# Side-chain swaps in a minibinder for a TF-B3 domain-containing protein

The target was a TF-B3 domain-containing protein from Brassicaceae.

Target sequence: MARTELCRDKPFDPSHPLNIRVKLKASDTGLSNTLTMPKELVEKNLFPWFSKHRCVKLSQHDSVQLVDLFEYDSKITTTLTMKKEKDGNFKFYGWNNILDQRKFKTGDIIGFWWDKFYDRLNFELLSSA

Starting binder: MSNLERYLELLKKKGSPEELRAALERLMKSGDYDGARDYFKERYGLSAIEASMLLMFYDEEQA

Computed backbone of the complex, before any changes:
């Protein structure tokens, strides 16, 4: 069985390790049930690890991809729906399933990093507002 | 120089390259990658992302 072809080979720069830090906005902790992630962070830090198929689908505004989110402290995995929005940024739908279990608030900084070994997006609270 | 070698140099104040590589060689055999990250966090004070990057660079070198 052939290995899944990655979206692209991107030079890894050890002096600038891939990570994502998101400061939660009010829209990320309200009733929208979504987490917004800037396109620059997604394309730089997630796409290099995604399969070509996932990147093609995520480049289409009407297509979605399932992504497992893993909270490092609780070891809980929650599957969310990832979609590119009209403004080019990305949203993870189902985010309140996580917020209901962990009370993150506006101003909290959450770190995200891809885990190619488990095909999941790890995250961890880095700073509480 | 491999990306792992470059990254080990960046981490040298937290653990010697030789010690980190020896631990990687032992820990990555089991496939318990969460356990390996926990080891580096507890033993060497690495952040979760630093430990994760260490594992990914090791895997890249073995390819």

All structures and binding changes described here were computed predictions, and none was measured.

## Step 1: Arg6Tyr + Ser52Ala

There was reason to expect weaker binding with Arg6Tyr + Ser52Ala, so the starting binder remained the working design. In binder helix 1, Tyr6 still touched target Pro14 but lacked arginine's salt bridge to target Asp13. In helix 4, Ala52 lay against target Trp113 without serine's hydrogen bond. Either polar loss could have mattered.

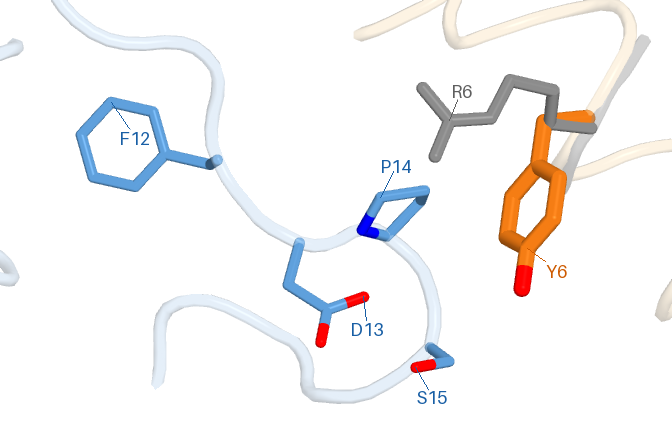
Arg6Tyr near target Asp13 and Pro14, with the old side chain gray, the new one orange and target residues blue. Each close-up shows one of several predicted models, with close polar atoms joined by dashes; the text goes by what most predictions agree on, which may be fewer bonds.

## Step 2: Asn3Leu + Asp59Tyr

The binder with Asn3Leu + Asp59Tyr was predicted to bind less avidly than the working design. Leu3, in helix 1, added target Pro11 and Phe12 to its Pro14 contact. Tyr59, in helix 4, reached the target's N-terminus but surrendered the salt bridge to target Lys116. The extra packing perhaps could not replace that charge pair.

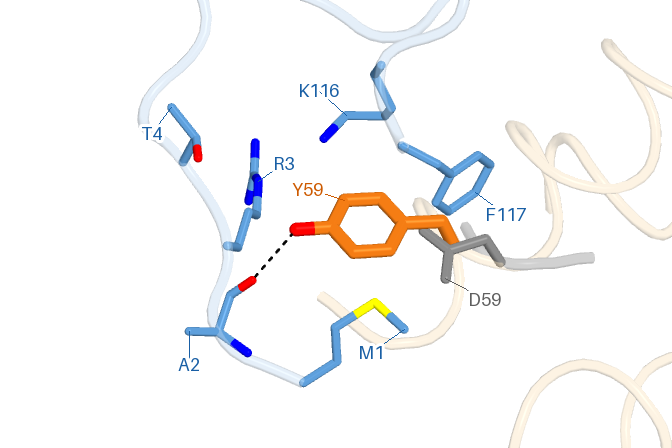
Asp59Tyr with target Met1, Ala2, Arg3, Lys116 and Phe117.

## Step 3: Arg37Tyr + Ser52Gln

With Arg37Tyr + Ser52Gln, modelled binding was poorer. Position 37, in binder helix 3, traded its salt bridge to target Asp115 for a hydrogen bond and packing. Gln52 touched target Trp113 and Asp115 but lost serine's hydrogen bond. A new salt bridge from binder Asp38 to target Lys75 apparently did not compensate.

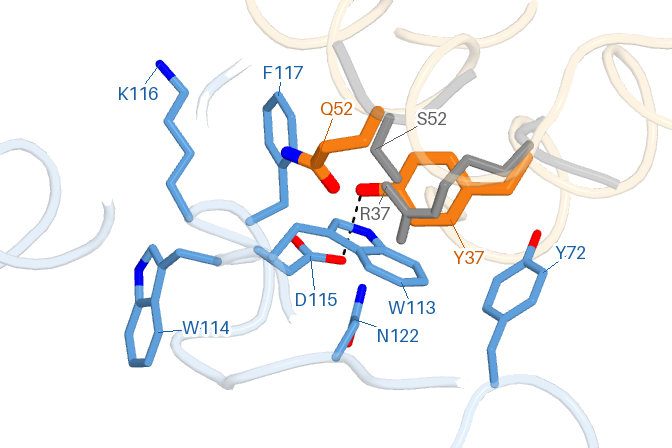
Arg37Tyr + Ser52Gln around target Trp113 and Asp115.

## Step 4: Met53Val

When Met53Val was applied, contact with the target was expected to weaken. Methionine had reached from helix 4 to target Phe12 and Pro17, while valine touched only Pro17. The short, branched side chain probably left this nonpolar patch underfilled.

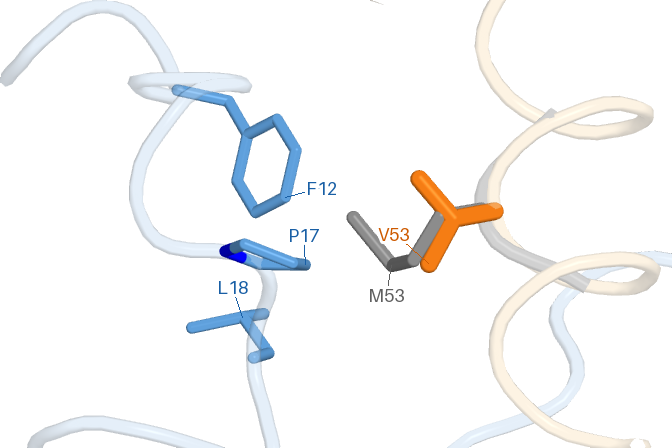
Met53Val beside target Phe12 and Pro17.

## Step 5: Asn3Gln + Asp34Asn

The prediction for Asn3Gln + Asp34Asn was much weaker binding. The complex could not be placed reliably, leaving the new contacts unknown. Asp34, in helix 3, had formed a salt bridge with target Arg120, which neutral asparagine could not supply, although Gln3 may also have contributed.

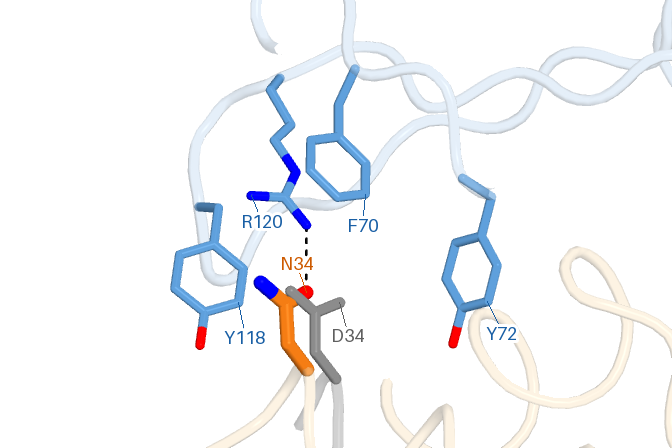
Asp34Asn near target Tyr118 and Arg120.

## Step 6: Tyr33Phe

The binder with Tyr33Phe was expected to bind about as avidly as the working design, and the swap was not kept. This helix 3 position retained its packing against target Phe117 and Tyr118 and its backbone hydrogen bond to Tyr118. The hydroxyl therefore seemed dispensable.

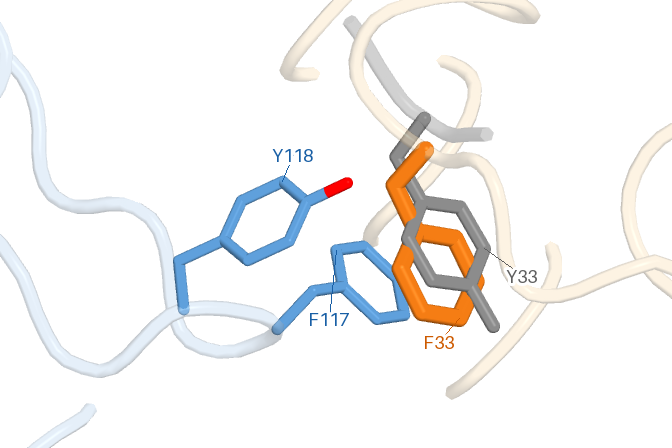
Tyr33Phe against target Phe117 and Tyr118.

## Step 7: Asn3Thr

With Asn3Thr, predicted binding was better, and this became the working design. Asparagine had touched only target Pro14. Threonine also nestled against target Phe12 and hydrogen-bonded to its backbone. Offering both a methyl and a hydroxyl plausibly suited a loop with nonpolar rings and an accessible backbone.

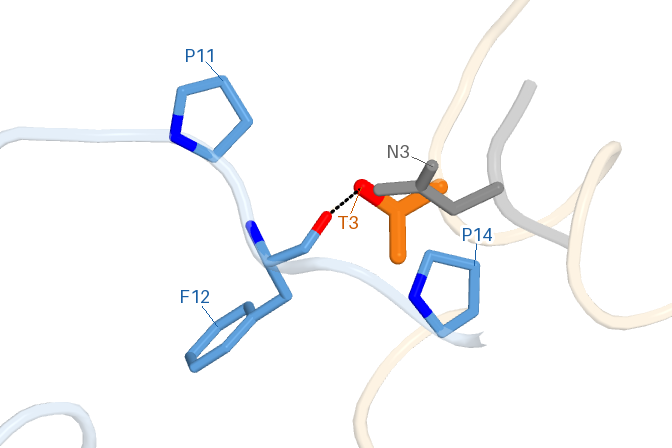
Asn3Thr beside target Pro11, Phe12 and Pro14.

## Step 8: Ala48Gln + Phe57Met

When Ala48Gln + Phe57Met was applied, modelled contact weakened sharply. In helix 4, Gln48 kept alanine's partners, target Tyr72 and Trp113, while Met57 kept target Phe12 and Pro14 but lost Trp49. Binder Met53, Met56 and Glu60 also shed contacts. Crowding at 48 or the missing ring at 57 may have unsettled the helix.

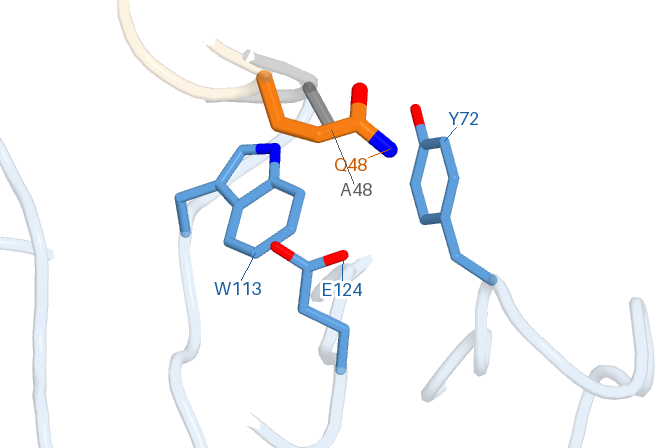
Ala48Gln near target Tyr72, Trp113 and Glu124.

## Step 9: Met56Gln + Phe57Tyr

There was reason to expect stronger binding from Met56Gln + Phe57Tyr, and both swaps joined the working design. In helix 4, Gln56 retained much of methionine's packing and added hydrogen bonds to the backbone of target Trp114 and Lys116. Tyr57 kept the ring's contacts with target Phe12, Pro14 and Trp49. The hydrogen bonds offered a likely explanation, but neither swap was tested alone.

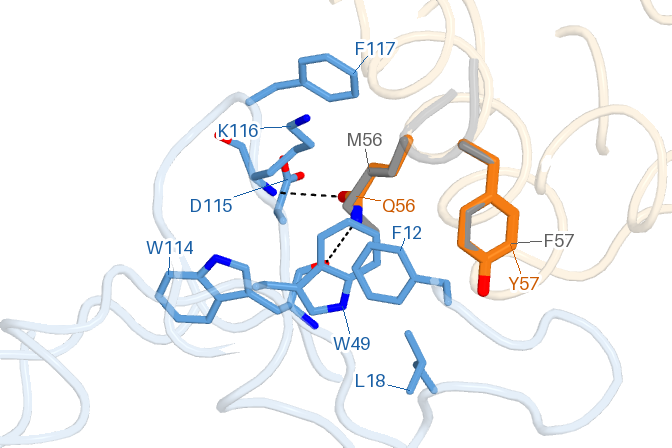
Met56Gln + Phe57Tyr among target Phe12, Trp49, Trp114 and Lys116.

## Step 10: Leu4Phe + Asp59Glu

The binder with Leu4Phe + Asp59Glu was predicted to bind less avidly than the working design. Position 4, in helix 1, had no lasting target contact with either side chain. Glu59 still touched target Phe117 but lost the salt bridge to target Lys116, despite keeping the negative charge.

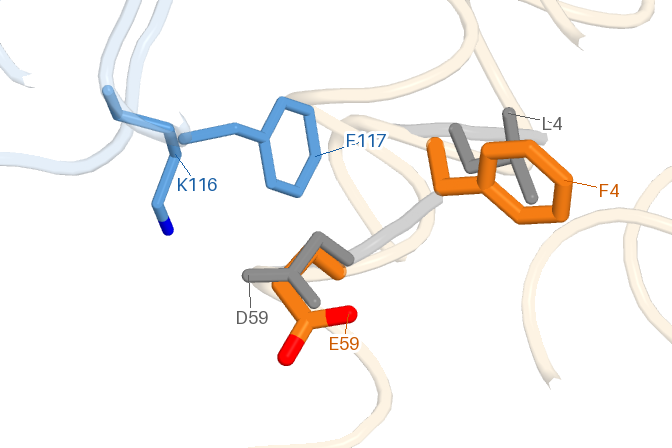
Leu4Phe + Asp59Glu, with target Lys116 and Phe117.

## Step 11: Leu55Met + Asp59Glu

With Leu55Met + Asp59Glu, computed binding was far poorer. Met55, in helix 4, met target Phe117 as leucine had, and Glu59 again missed target Lys116. Farther away, binder Thr3 lost its hydrogen bond and binder Arg6 its salt bridge, suggesting a disturbance across the interface.

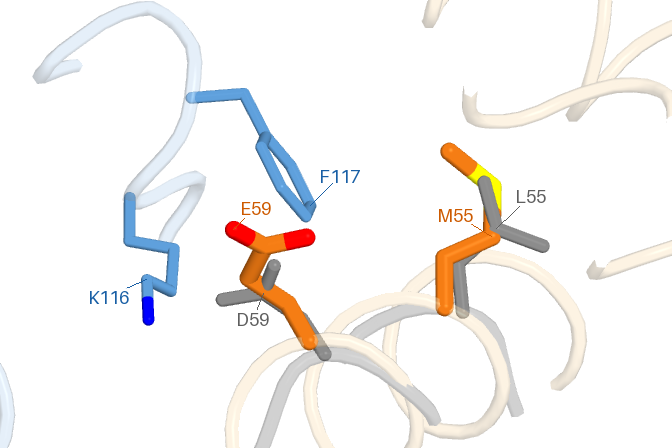
Leu55Met + Asp59Glu beside target Lys116 and Phe117.

## Step 12: Asp59Glu

When Asp59Glu was applied alone, contact was expected to weaken. Packing against target Phe117 survived, but the salt bridge to target Lys116 did not. Glutamate's extra methylene probably misplaced the charge. The decline was smaller than in step 11, implying that Leu55Met had added a cost there.

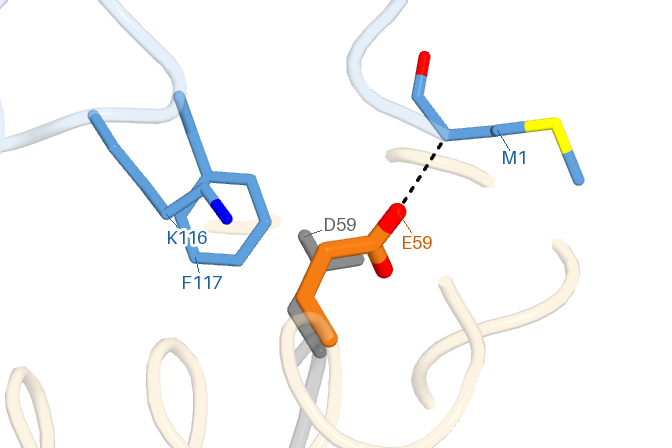
Asp59Glu near target Met1, Lys116 and Phe117.

## Step 13: Gly15Ala

Gly15Ala was predicted to make binding weaker. This binder loop position made no consistent target contact before or after, although binder Met53 lost touch with target Trp49. The contacts gave no clear explanation; the loop may have needed glycine's backbone freedom.

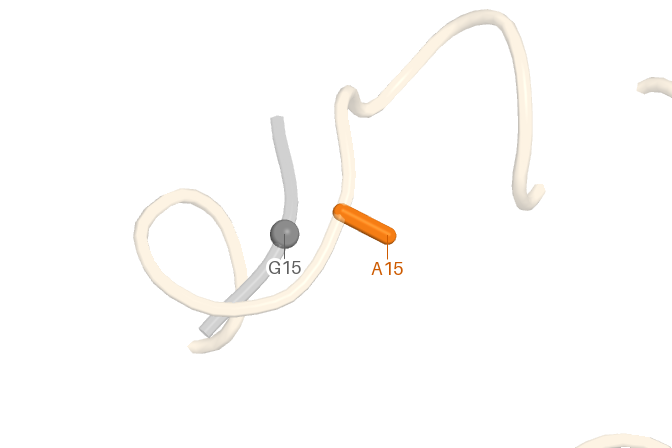
Gly15Ala, with no target residue close enough to draw.

## Step 14: Glu5Asp + Asp59Glu

The binder with Glu5Asp + Asp59Glu was expected to bind far less avidly than the working design. Glu59 again lacked the bridge to target Lys116, while neither residue at position 5 held a target contact. The drop exceeded that of Asp59Glu alone, possibly because aspartate, a poorer helix former, destabilized helix 1.

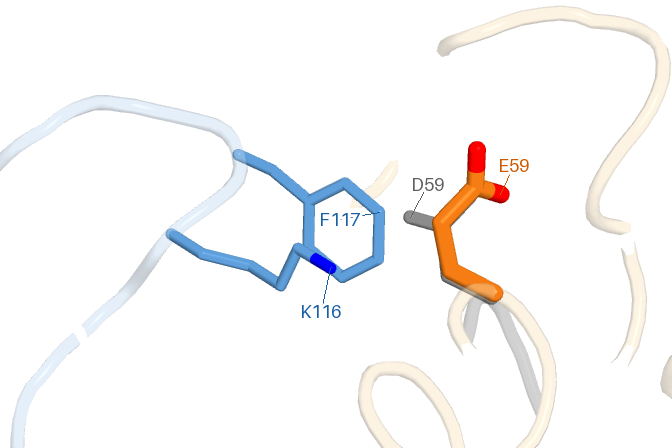
Asp59Glu with target Lys116 and Phe117.

## Step 15: Leu4Phe + Ile49Phe

With Leu4Phe + Ile49Phe, modelled binding was better, and both swaps entered the working design. Ile49, in helix 4, had touched target Asn19 and Trp113; the broader phenylalanine also covered target Pro17 and Leu18. Phe4 still made no sustained contact, so Phe49 was the likelier contributor, though it was not isolated.

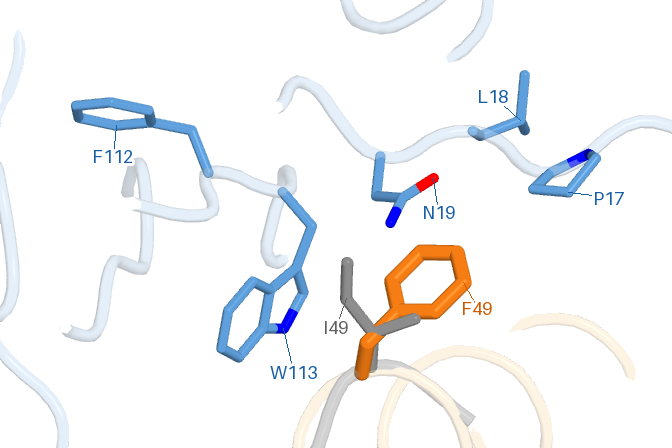
Ile49Phe among target Pro17, Leu18, Asn19 and Trp113.

## Step 16: Asp34Glu + Phe49Leu

When Asp34Glu + Phe49Leu was applied, predicted contact weakened. Glu34 kept the salt bridge to target Arg120 and gained one to target Lys75, but stopped packing against target Tyr118. Leu49 let go of target Pro17 and Leu18. This fitted a preference for the larger ring at 49, although either swap could have been responsible.

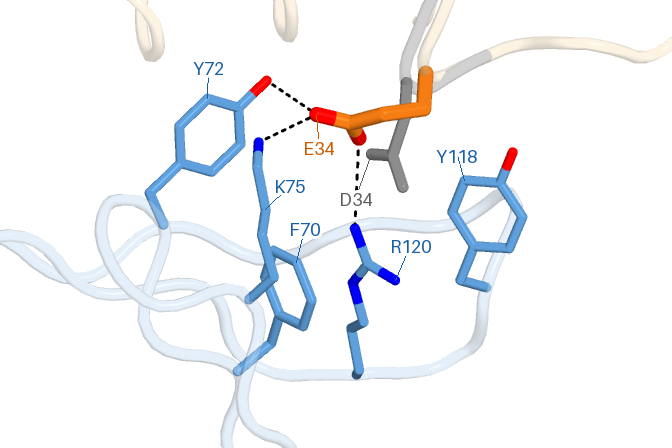
Asp34Glu near target Lys75, Tyr118 and Arg120.

## Step 17: Glu60Lys

There was reason to expect much weaker binding with Glu60Lys. Glu60, in helix 4, had formed salt bridges with target Arg8 and Lys116 and rested against target Phe12 and Trp49. Lysine lost all of these and only grazed target Asp9, probably repelled by the positive charges that had held glutamate.

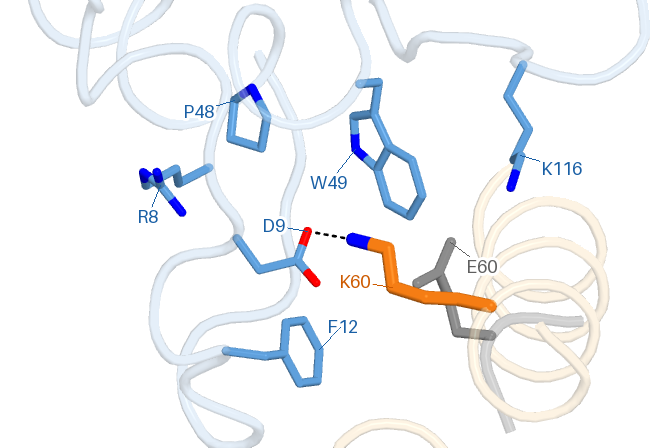
Glu60Lys among target Arg8, Asp9, Phe12, Trp49 and Lys116.

## Step 18: Thr3Leu + Gln56Ile

The binder with Thr3Leu + Gln56Ile was predicted to bind much less avidly than the working design. Leu3 touched target Pro11 and Pro14, and Ile56 touched target Phe12 and Trp49. Neither nonpolar side chain could hydrogen-bond to the target backbone as its predecessor had, a plausible cause of the decline.

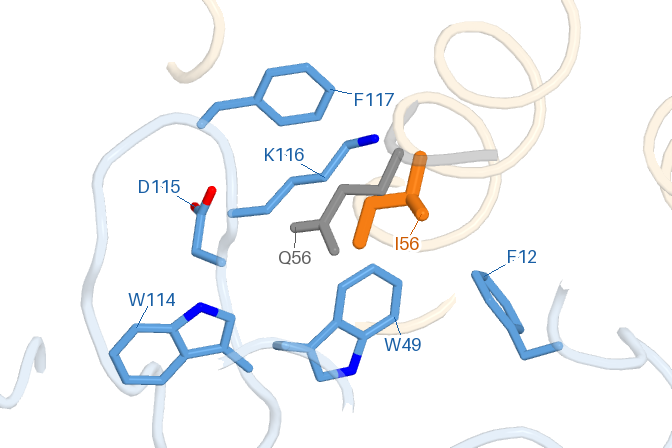
Gln56Ile near target Phe12, Trp49, Trp114 and Lys116.

## Step 19: Tyr7Asn

With Tyr7Asn, computed binding was far poorer. Tyrosine had lain against target Pro14, whereas asparagine found no stable partner. Binder Thr3 also lost Pro14, and binder Arg6 lost its salt bridge to target Asp13. The ring probably helped seat helix 1 on this target loop.

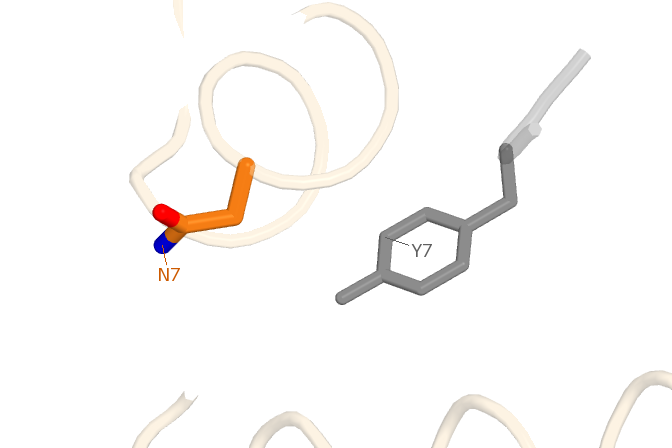
Tyr7Asn, with the old binder laid onto the new pose and no target residue close enough to draw.

## The final design

The best design overall came from step 15 and carried Asn3Thr + Leu4Phe + Ile49Phe + Met56Gln + Phe57Tyr. It was predicted to bind far better than the starting binder, with a confidently modelled interface.

Final binder: MSTFERYLELLKKKGSPEELRAALERLMKSGDYDGARDYFKERYGLSAFEASMLLQYYDEEQA

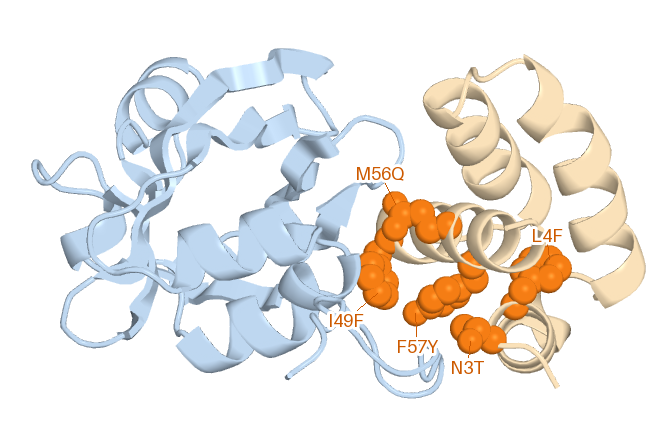
The final complex, with the target pale blue, the binder pale orange and side chains that differ from the start as orange spheres.

## What this target wanted from a binder

The predictions favored rings and long nonpolar side chains over the target's prolines and aromatics. Binder Tyr7 covered target Pro14, Phe49 spanned target Pro17 to Asn19 and Trp113, and Met53 and Tyr57 met target Trp49. Beside target Phe117, binder Leu55 was preferred to methionine, and either tyrosine or phenylalanine served at 33.

They also favored hydrogen bonds to the target backbone, from binder Thr3 and Gln56, and well-placed charges. Binder Asp59 paired with target Lys116, and binder Glu60 with target Arg8 and Lys116. The case for binder Arg6, Asp34, Arg37, Ala48 and Ser52 rested only on combined swaps.

The changes to avoid, by these predictions, were reversing the charge at binder position 60, lengthening Asp59, shrinking Tyr7 or Met53, and making positions 3 and 56 nonpolar together. Even binder Gly15 and probably Glu5, which held no target contact, seemed best left alone.